Scientist: The target is a head decoration protein from Eubacteriales: MKRIFEELACANVFAPQSVDASTDKTTSFVDASGVGEIAFFVSTAALGKGKTLTVTLMGSEEEGGGSAKAIGDAVVFTDSVGTQPQLAVVSYRVDPANPRYIGLKFQHNGDAAVVCSALAAAAGLYRPAANGWTLAV

The starting binder is a nanobody, numbered sequentially along its chain: QVQLQESGGGLVQPGGSLRLSCIASGRGVSSYALGWFRQVPGKERTFVSGISSDGRIEYYVNSVKGRFTISRDRAKNTVYLQMNSLKPEDTAVYYCAAKRNNSDFDYWGQGTQVTVSS

Structure prediction before any mutation:
Amino acid sequence: MKRIFEELACANVFAPQSVDASTDKTTSFVDASGVGEIAFFVSTAALGKGKTLTVTLMGSEEEGGGSAKAIGDAVVFTDSVGTQPQLAVVSYRVDPANPRYIGLKFQHNGDAAVVCSALAAAAGLYRPAANGWTLAV
Amino acid sequence: QVQLQESGGGLVQPGGSLRLSCIASGRGVSSYALGWFRQVPGKERTFVSGISSDGRIEYYVNSVKGRFTISRDRAKNTVYLQMNSLKPEDTAVYYCAAKRNNSDFDYWGQGTQVTVSS
Repeated sequence: MKRIFEELACANVFAPQSVDASTDKTTSFVDASGVGEIAFFVSTAALGKGKTLTVTLMGSEEEGGGSAKAIGDAVVFTDSVGTQPQLAVVSYRVDPANPRYIGLKFQHNGDAAVVCSALAAAAGLYRPAANGWTLAV
Repeated sequence: QVQLQESGGGLVQPGGSLRLSCIASGRGVSSYALGWFRQVPGKERTFVSGISSDGRIEYYVNSVKGRFTISRDRAKNTVYLQMNSLKPEDTAVYYCAAKRNNSDFDYWGQGTQVTVSS
């Protein structure tokens, strides 16, 4: 039986840090070549009741994420309770027609700065991956 | 104008499964992102899961990740929510919703009741 951490390539793509309200942040970009699916996990402290986290999947032809463009719709997650950490999950089945490097843009509209972080996880198209899955962190 | 019709709700025991369906119709509906919201009486509707128009991007809130799976059949203009490992806390009216690019979810179905109890 293979263990989960042996099945997935994982990386921090946005170090835990305080993020000002209404401020776009973009994660590091991950290399989707040889990858079938990428999941992003955006974790935040409580945003406040009725406050939101907006996320957009981004693609770039450049390893560092330059000239990134949206490849998915912006989606709004609402903190309905206001006192608990939030977690948004974005799962992307890789489309070869999209750019090679994939990242996530996000912002929140809370009343104050909120600590946010993001993790990316991927499974390779072929096993065992001889991966140098490179994450620009 | 987009119309949405949910089905598949019902009564189920804790740990059980249900599959919700939503048929979308109207001009240009294949280019809309689709999603599921749920509402408990006296509370606001809350986002549960969404899927991009081409079906390649799926969105989940933490409370349902690993238990619910969203999918769509673009040929039938139908979105599904497979709900596994259901808990009493999942009891709600579930609404199908649709949005165009860079807009809020503007179109809503009438809802389907999901009840999880012994």

Where does it sit?

Colleague: On target strands spanning V55, L57, V75–F77 and L87–R93, plus nearby loops. Binder residues 56–62, in CDR2 and the adjoining framework, form backbone hydrogen bonds along L87–R93, while CDR3 reaches A74. All structures and outcomes here are computed, not measured. Each trial is compared with the best design so far, the reference.

Scientist: How does I57→V in CDR2 change binding?

Colleague: It sharply erodes predicted binding. I57 packs against target L57 and Y92, whereas the variant has no reliable pose. Valine is one carbon shorter and may underfill that hydrophobic spot.

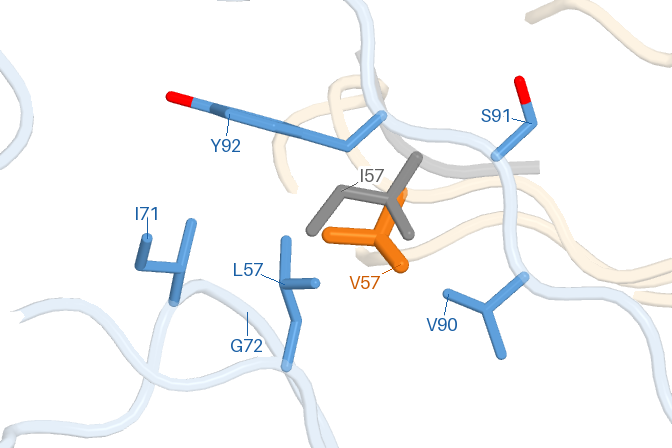
I57→V near target L57 and Y92, with the old side chain gray, the new one orange and target residues blue. Only one of the repeated predictions is pictured each time, with dashes for its possible hydrogen bonds; the text follows the consensus of the predictions, so the two can differ.

Scientist: Is I57→P expected to increase affinity?

Colleague: No, a large decrease is expected, with no dependable placement. Proline has less reach toward target L57 and probably distorts the paired backbone.

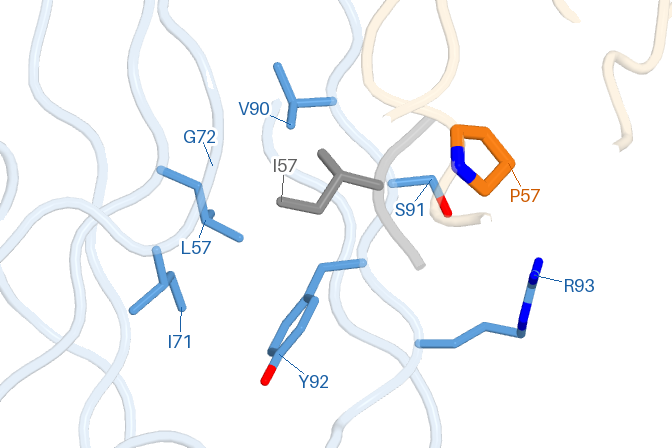
I57→P overlaid on the reference pose, near target L57 and Y92.

Scientist: Is G55→F, also in CDR2, a poorer binder than the reference?

Colleague: Yes, far poorer in the prediction, and its position is uncertain. G55 only grazes target R93. A ring may crowd the loop, or the backbone may need glycine's flexibility.

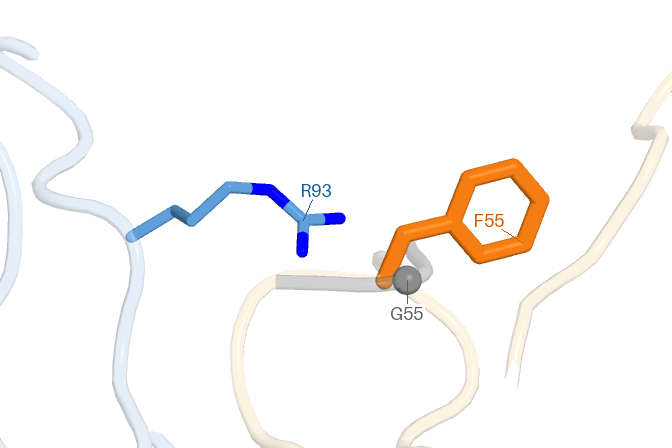
G55→F overlaid on the reference pose, near target R93.

Scientist: What does G55→M + R56→M do?

Colleague: Modelled binding falls steeply, leaving no clear pose. Binder R56 forms a salt bridge with target D95 and hydrogen bonds to the backbone of R93 and V94. Methionine cannot replace that side-chain chemistry, though either edit could be responsible.

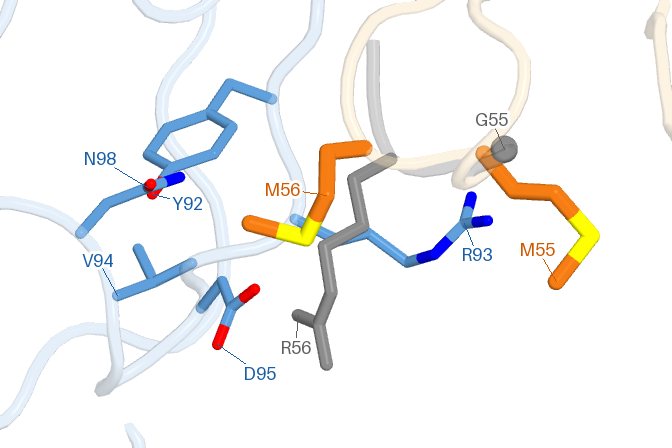
G55→M + R56→M overlaid on the reference pose, near target R93, V94 and D95.

Scientist: Should I57→H raise affinity?

Colleague: No, a large drop is predicted, and the complex is unresolved. A polar ring seems ill suited to packing against target L57 and Y92.

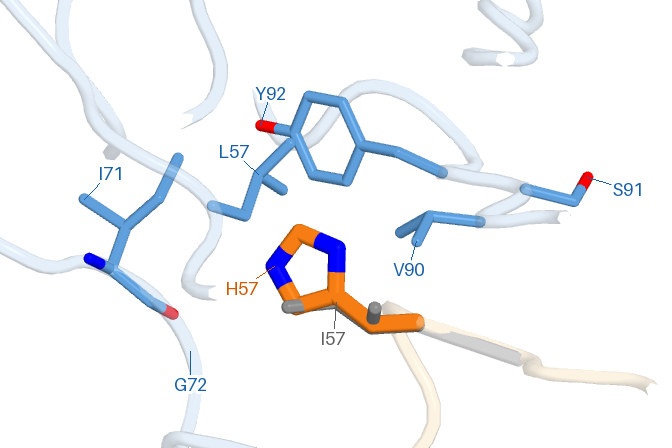
I57→H overlaid on the reference pose, near target L57 and Y92.

Scientist: Is R56→V + N101→Y a poorer binder?

Colleague: Yes, it is predicted to be much poorer, without a trustworthy pose. Valine cannot pair with target D95, while N101 in CDR3 only brushes D73. Losing arginine is the likelier cause, but this trial cannot separate them.

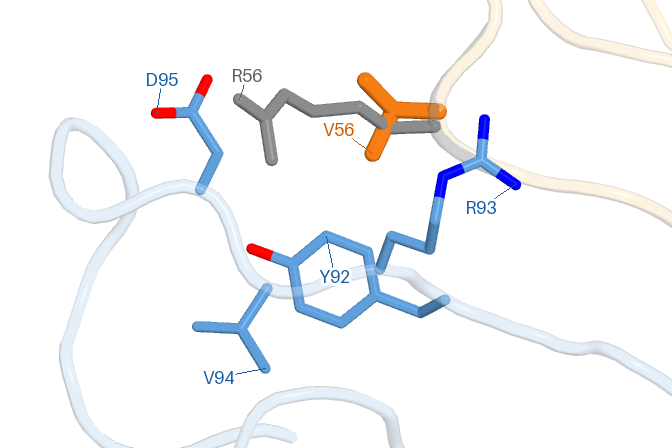
R56→V overlaid on the reference pose, near target Y92 and D95.

Scientist: How does A33→T + D106→N affect binding?

Colleague: It greatly boosts predicted binding and becomes the reference. Position 33 in CDR1 grazes target D73 before and after, and 106 in CDR3 makes no lasting contact either way. However, binder K99 gains a salt bridge with D73. Removing D106's charge might free that lysine, or threonine might reposition the loops; neither edit is isolated.

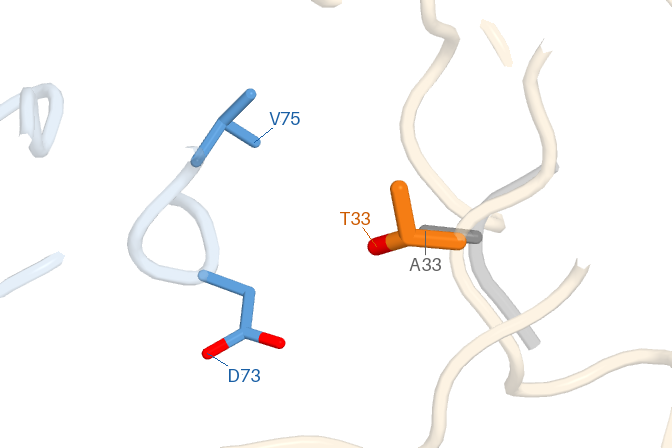
A33→T near target D73 and V75.

Scientist: Is S103→E in CDR3 expected to increase affinity?

Colleague: Yes, an increase is expected, so it joins T33 and N106 in the reference. Neither serine nor glutamate steadily touches the target, so contacts don't explain the gain.

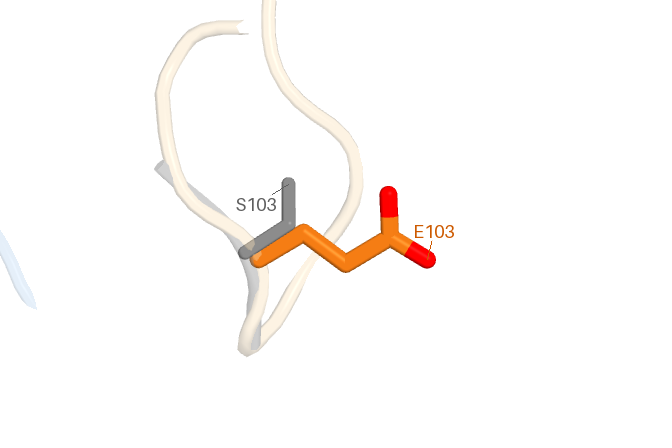
S103→E, with no target residue close enough to draw.

Scientist: Does R56→K + N102→V bind more poorly than this reference?

Colleague: Yes, far more poorly by prediction, with no settled pose. Lysine keeps the charge but lacks arginine's branched hydrogen-bonding tip. N102 in CDR3 now bonds to target D73 through its backbone, which valine might displace. Either could matter.

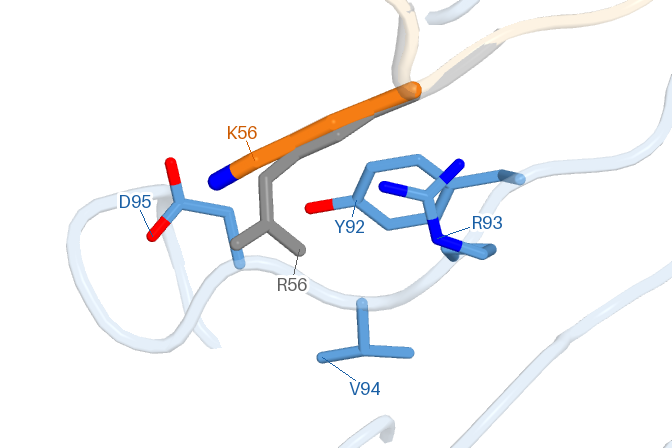
R56→K overlaid on the reference pose, near target R93, V94 and D95.

Scientist: What is the effect of N101→D + N102→F?

Colleague: Computed binding weakens greatly, and placement is uncertain. Both binder asparagines contact target D73. Aspartate could repel it, and phenylalanine could disturb the loop.

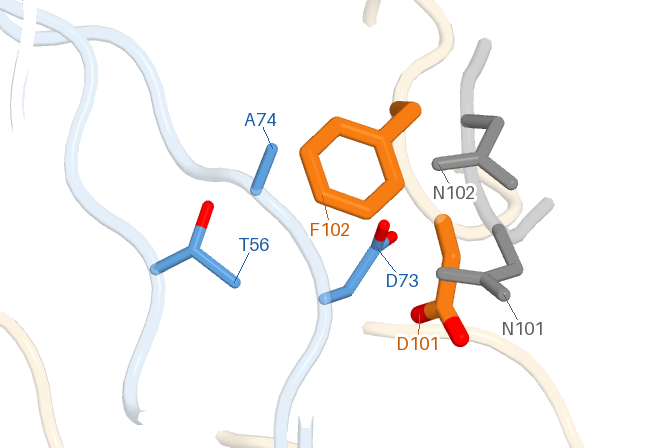
N101→D + N102→F overlaid on the reference pose, near target D73 and A74.

Scientist: Would R56→Q improve affinity?

Colleague: No, a large decrease is expected. Glutamine keeps the backbone pairing with target R93 and rests against Y92, but loses the D95 salt bridge and the other hydrogen bonds to R93 and V94. Binder Y60 also loses its packing on V89. Backbone pairing apparently cannot compensate for arginine's charge and reach.

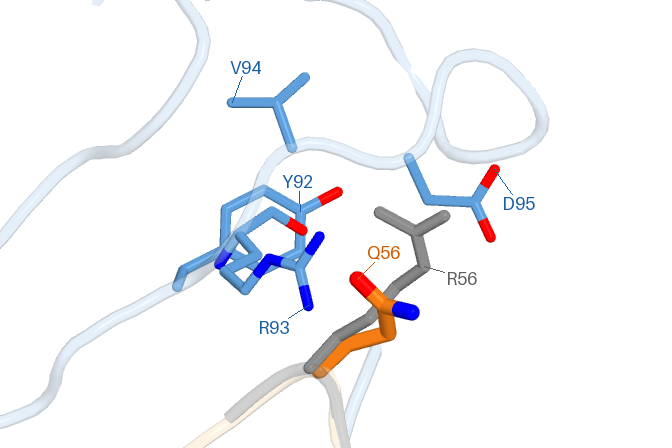
R56→Q near target Y92, R93, V94 and D95.

Scientist: Is Y59→F in CDR2 a poorer binder?

Colleague: Yes, it is modelled as poorer. The ring still covers target V55, V75, F77 and V90, but the hydrogen bond to D73's backbone disappears. Binder I57 gains contact with target I71, yet that seemingly doesn't repay the missing hydroxyl.

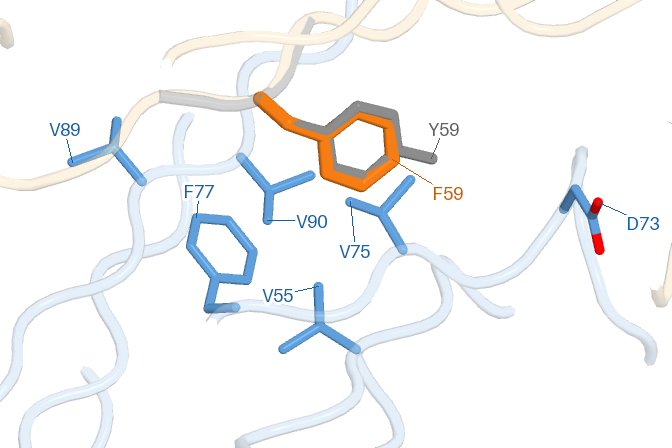
Y59→F among target V55, D73, V75, F77 and V90.

Scientist: How does R56→Y + R100→I alter binding?

Colleague: It severely erodes predicted binding, with no credible pose. Tyrosine cannot form the salt bridge to target D95. R100 in CDR3 hardly touches D73, though losing its charge could contribute.

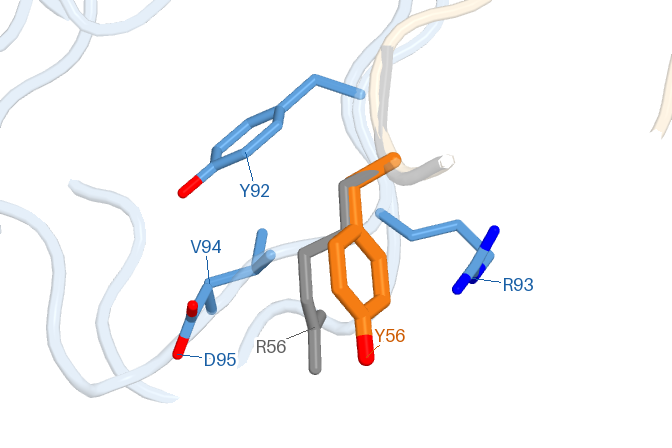
R56→Y overlaid on the reference pose, near target R93 and D95.

Scientist: Is higher affinity expected from R56→K + I57→F?

Colleague: No, much lower affinity is expected, and the pose is unreliable. These edits alter both the bonding around target D95 and the packing on target L57, so their effects are entangled.

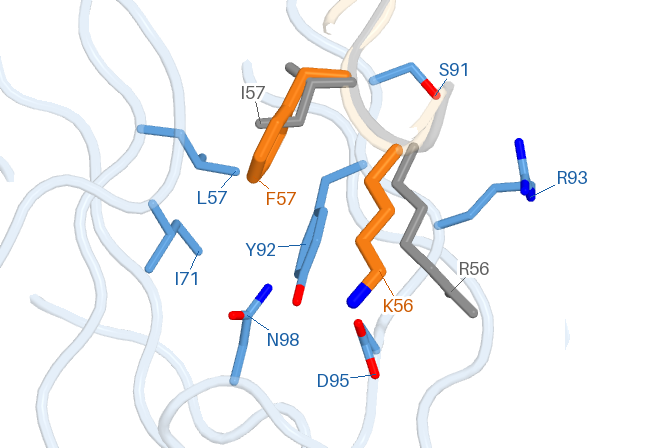
R56→K + I57→F overlaid on the reference pose, near target L57, R93 and D95.

Scientist: Is G55→M + Y59→I weaker than the reference?

Colleague: Yes, far weaker in the model, with no clear placement. Isoleucine lacks the ring that covers the target's hydrophobic patch and the hydroxyl that reaches D73. Replacing the glycine beside R93 may also hurt.

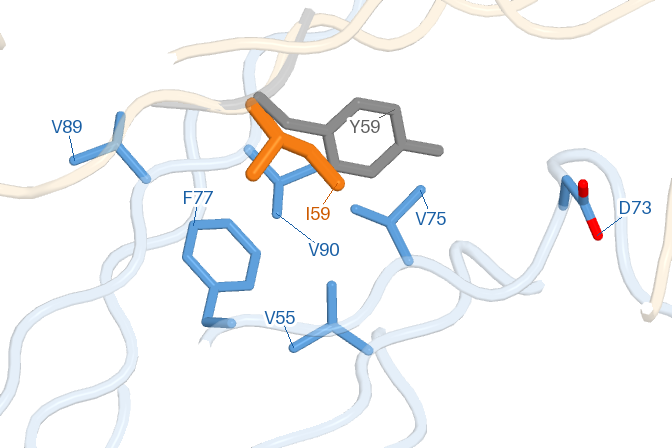
Y59→I overlaid on the reference pose, near target V55, V75, F77 and V90.

Scientist: What does T33→S + I57→L do to binding?

Colleague: Predicted binding drops sharply, and no firm pose emerges. Serine removes a methyl near target D73. Leucine keeps isoleucine's size but moves its branch, possibly spoiling the fit against target L57. Neither can be singled out.

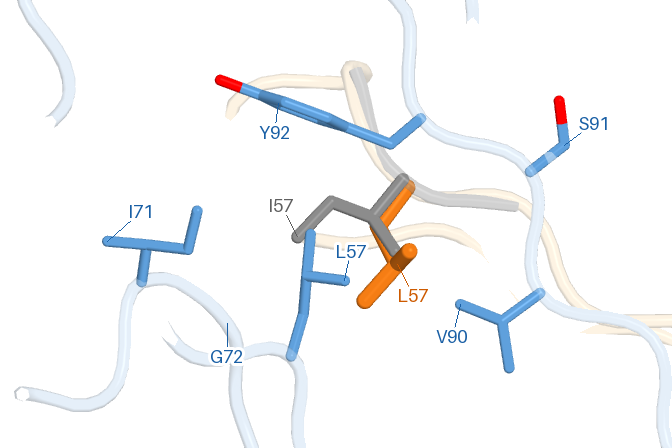
I57→L overlaid on the reference pose, near target L57, I71 and Y92.

Scientist: Is I57→F alone expected to raise affinity?

Colleague: No, a large fall is expected, with an uncertain pose. Since smaller, polar and larger replacements all fare badly, the spot beside target L57 probably selects for shape as well as hydrophobicity.

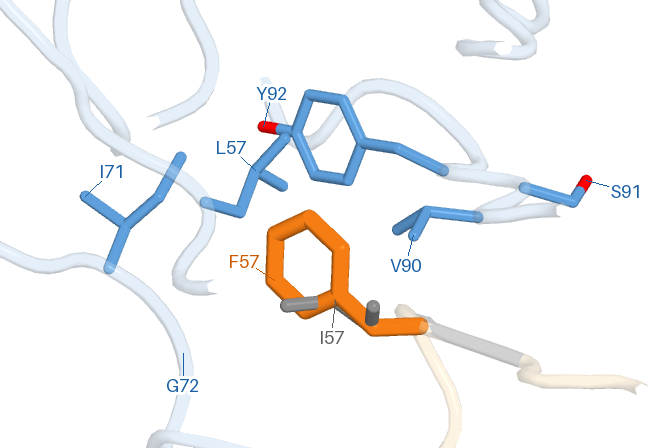
I57→F overlaid on the reference pose, near target L57, I71 and Y92.

Scientist: Is I57→L + Y59→W a poorer binder?

Colleague: Yes, much poorer by prediction, and it cannot be placed reliably. Tryptophan lacks the hydroxyl for target D73 and may crowd V75 and V90, while leucine may fit poorly against target L57. Either could account for it.

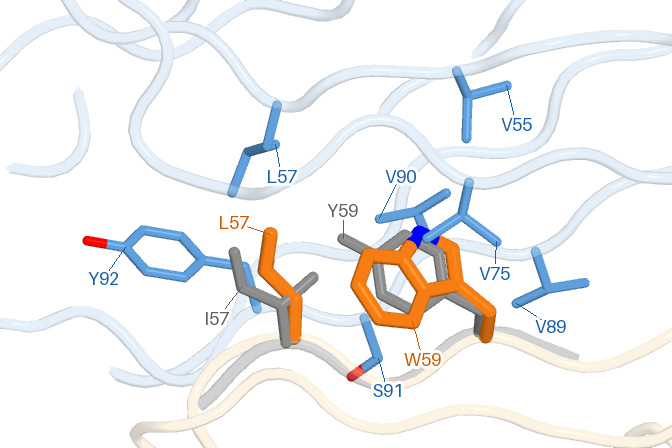
I57→L + Y59→W overlaid on the reference pose, near target V55, L57, V75 and V90.

Scientist: Which design comes out best overall?

Colleague: The one carrying A33→T + S103→E + D106→N: QVQLQESGGGLVQPGGSLRLSCIASGRGVSSYTLGWFRQVPGKERTFVSGISSDGRIEYYVNSVKGRFTISRDRAKNTVYLQMNSLKPEDTAVYYCAAKRNNEDFNYWGQGTQVTVSS

It is predicted to bind far better than the start, with moderate confidence in the interface.

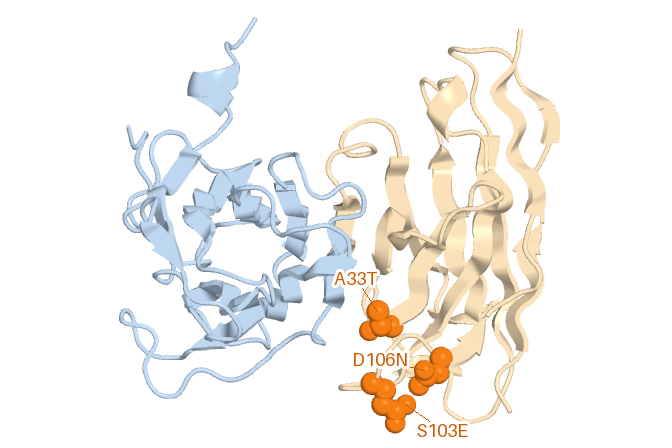
The final complex, target pale blue and binder pale orange, with changed side chains as orange spheres.

Scientist: So what does this target want from a binder?

Colleague: The predictions favor backbone pairing along target L87–R93, supported by specific side chains. Binder position 56 wants arginine for D95, 57 wants isoleucine against target L57, and 59 wants tyrosine, with its ring on the hydrophobic patch and its hydroxyl on D73's backbone. Glycine is best kept at 55.

Framework F47, Y60, V61, N62 and K65 supply further packing, though no trial changes them. Around target D73, the favored design has K99's positive charge and neutral N101 and N102. Avoid even conservative swaps at 56, 57 and 59, and be wary of acid or bulk beside D73. The predicted gains come from edits at the edge of the interface or beyond it, with CDR2 left intact.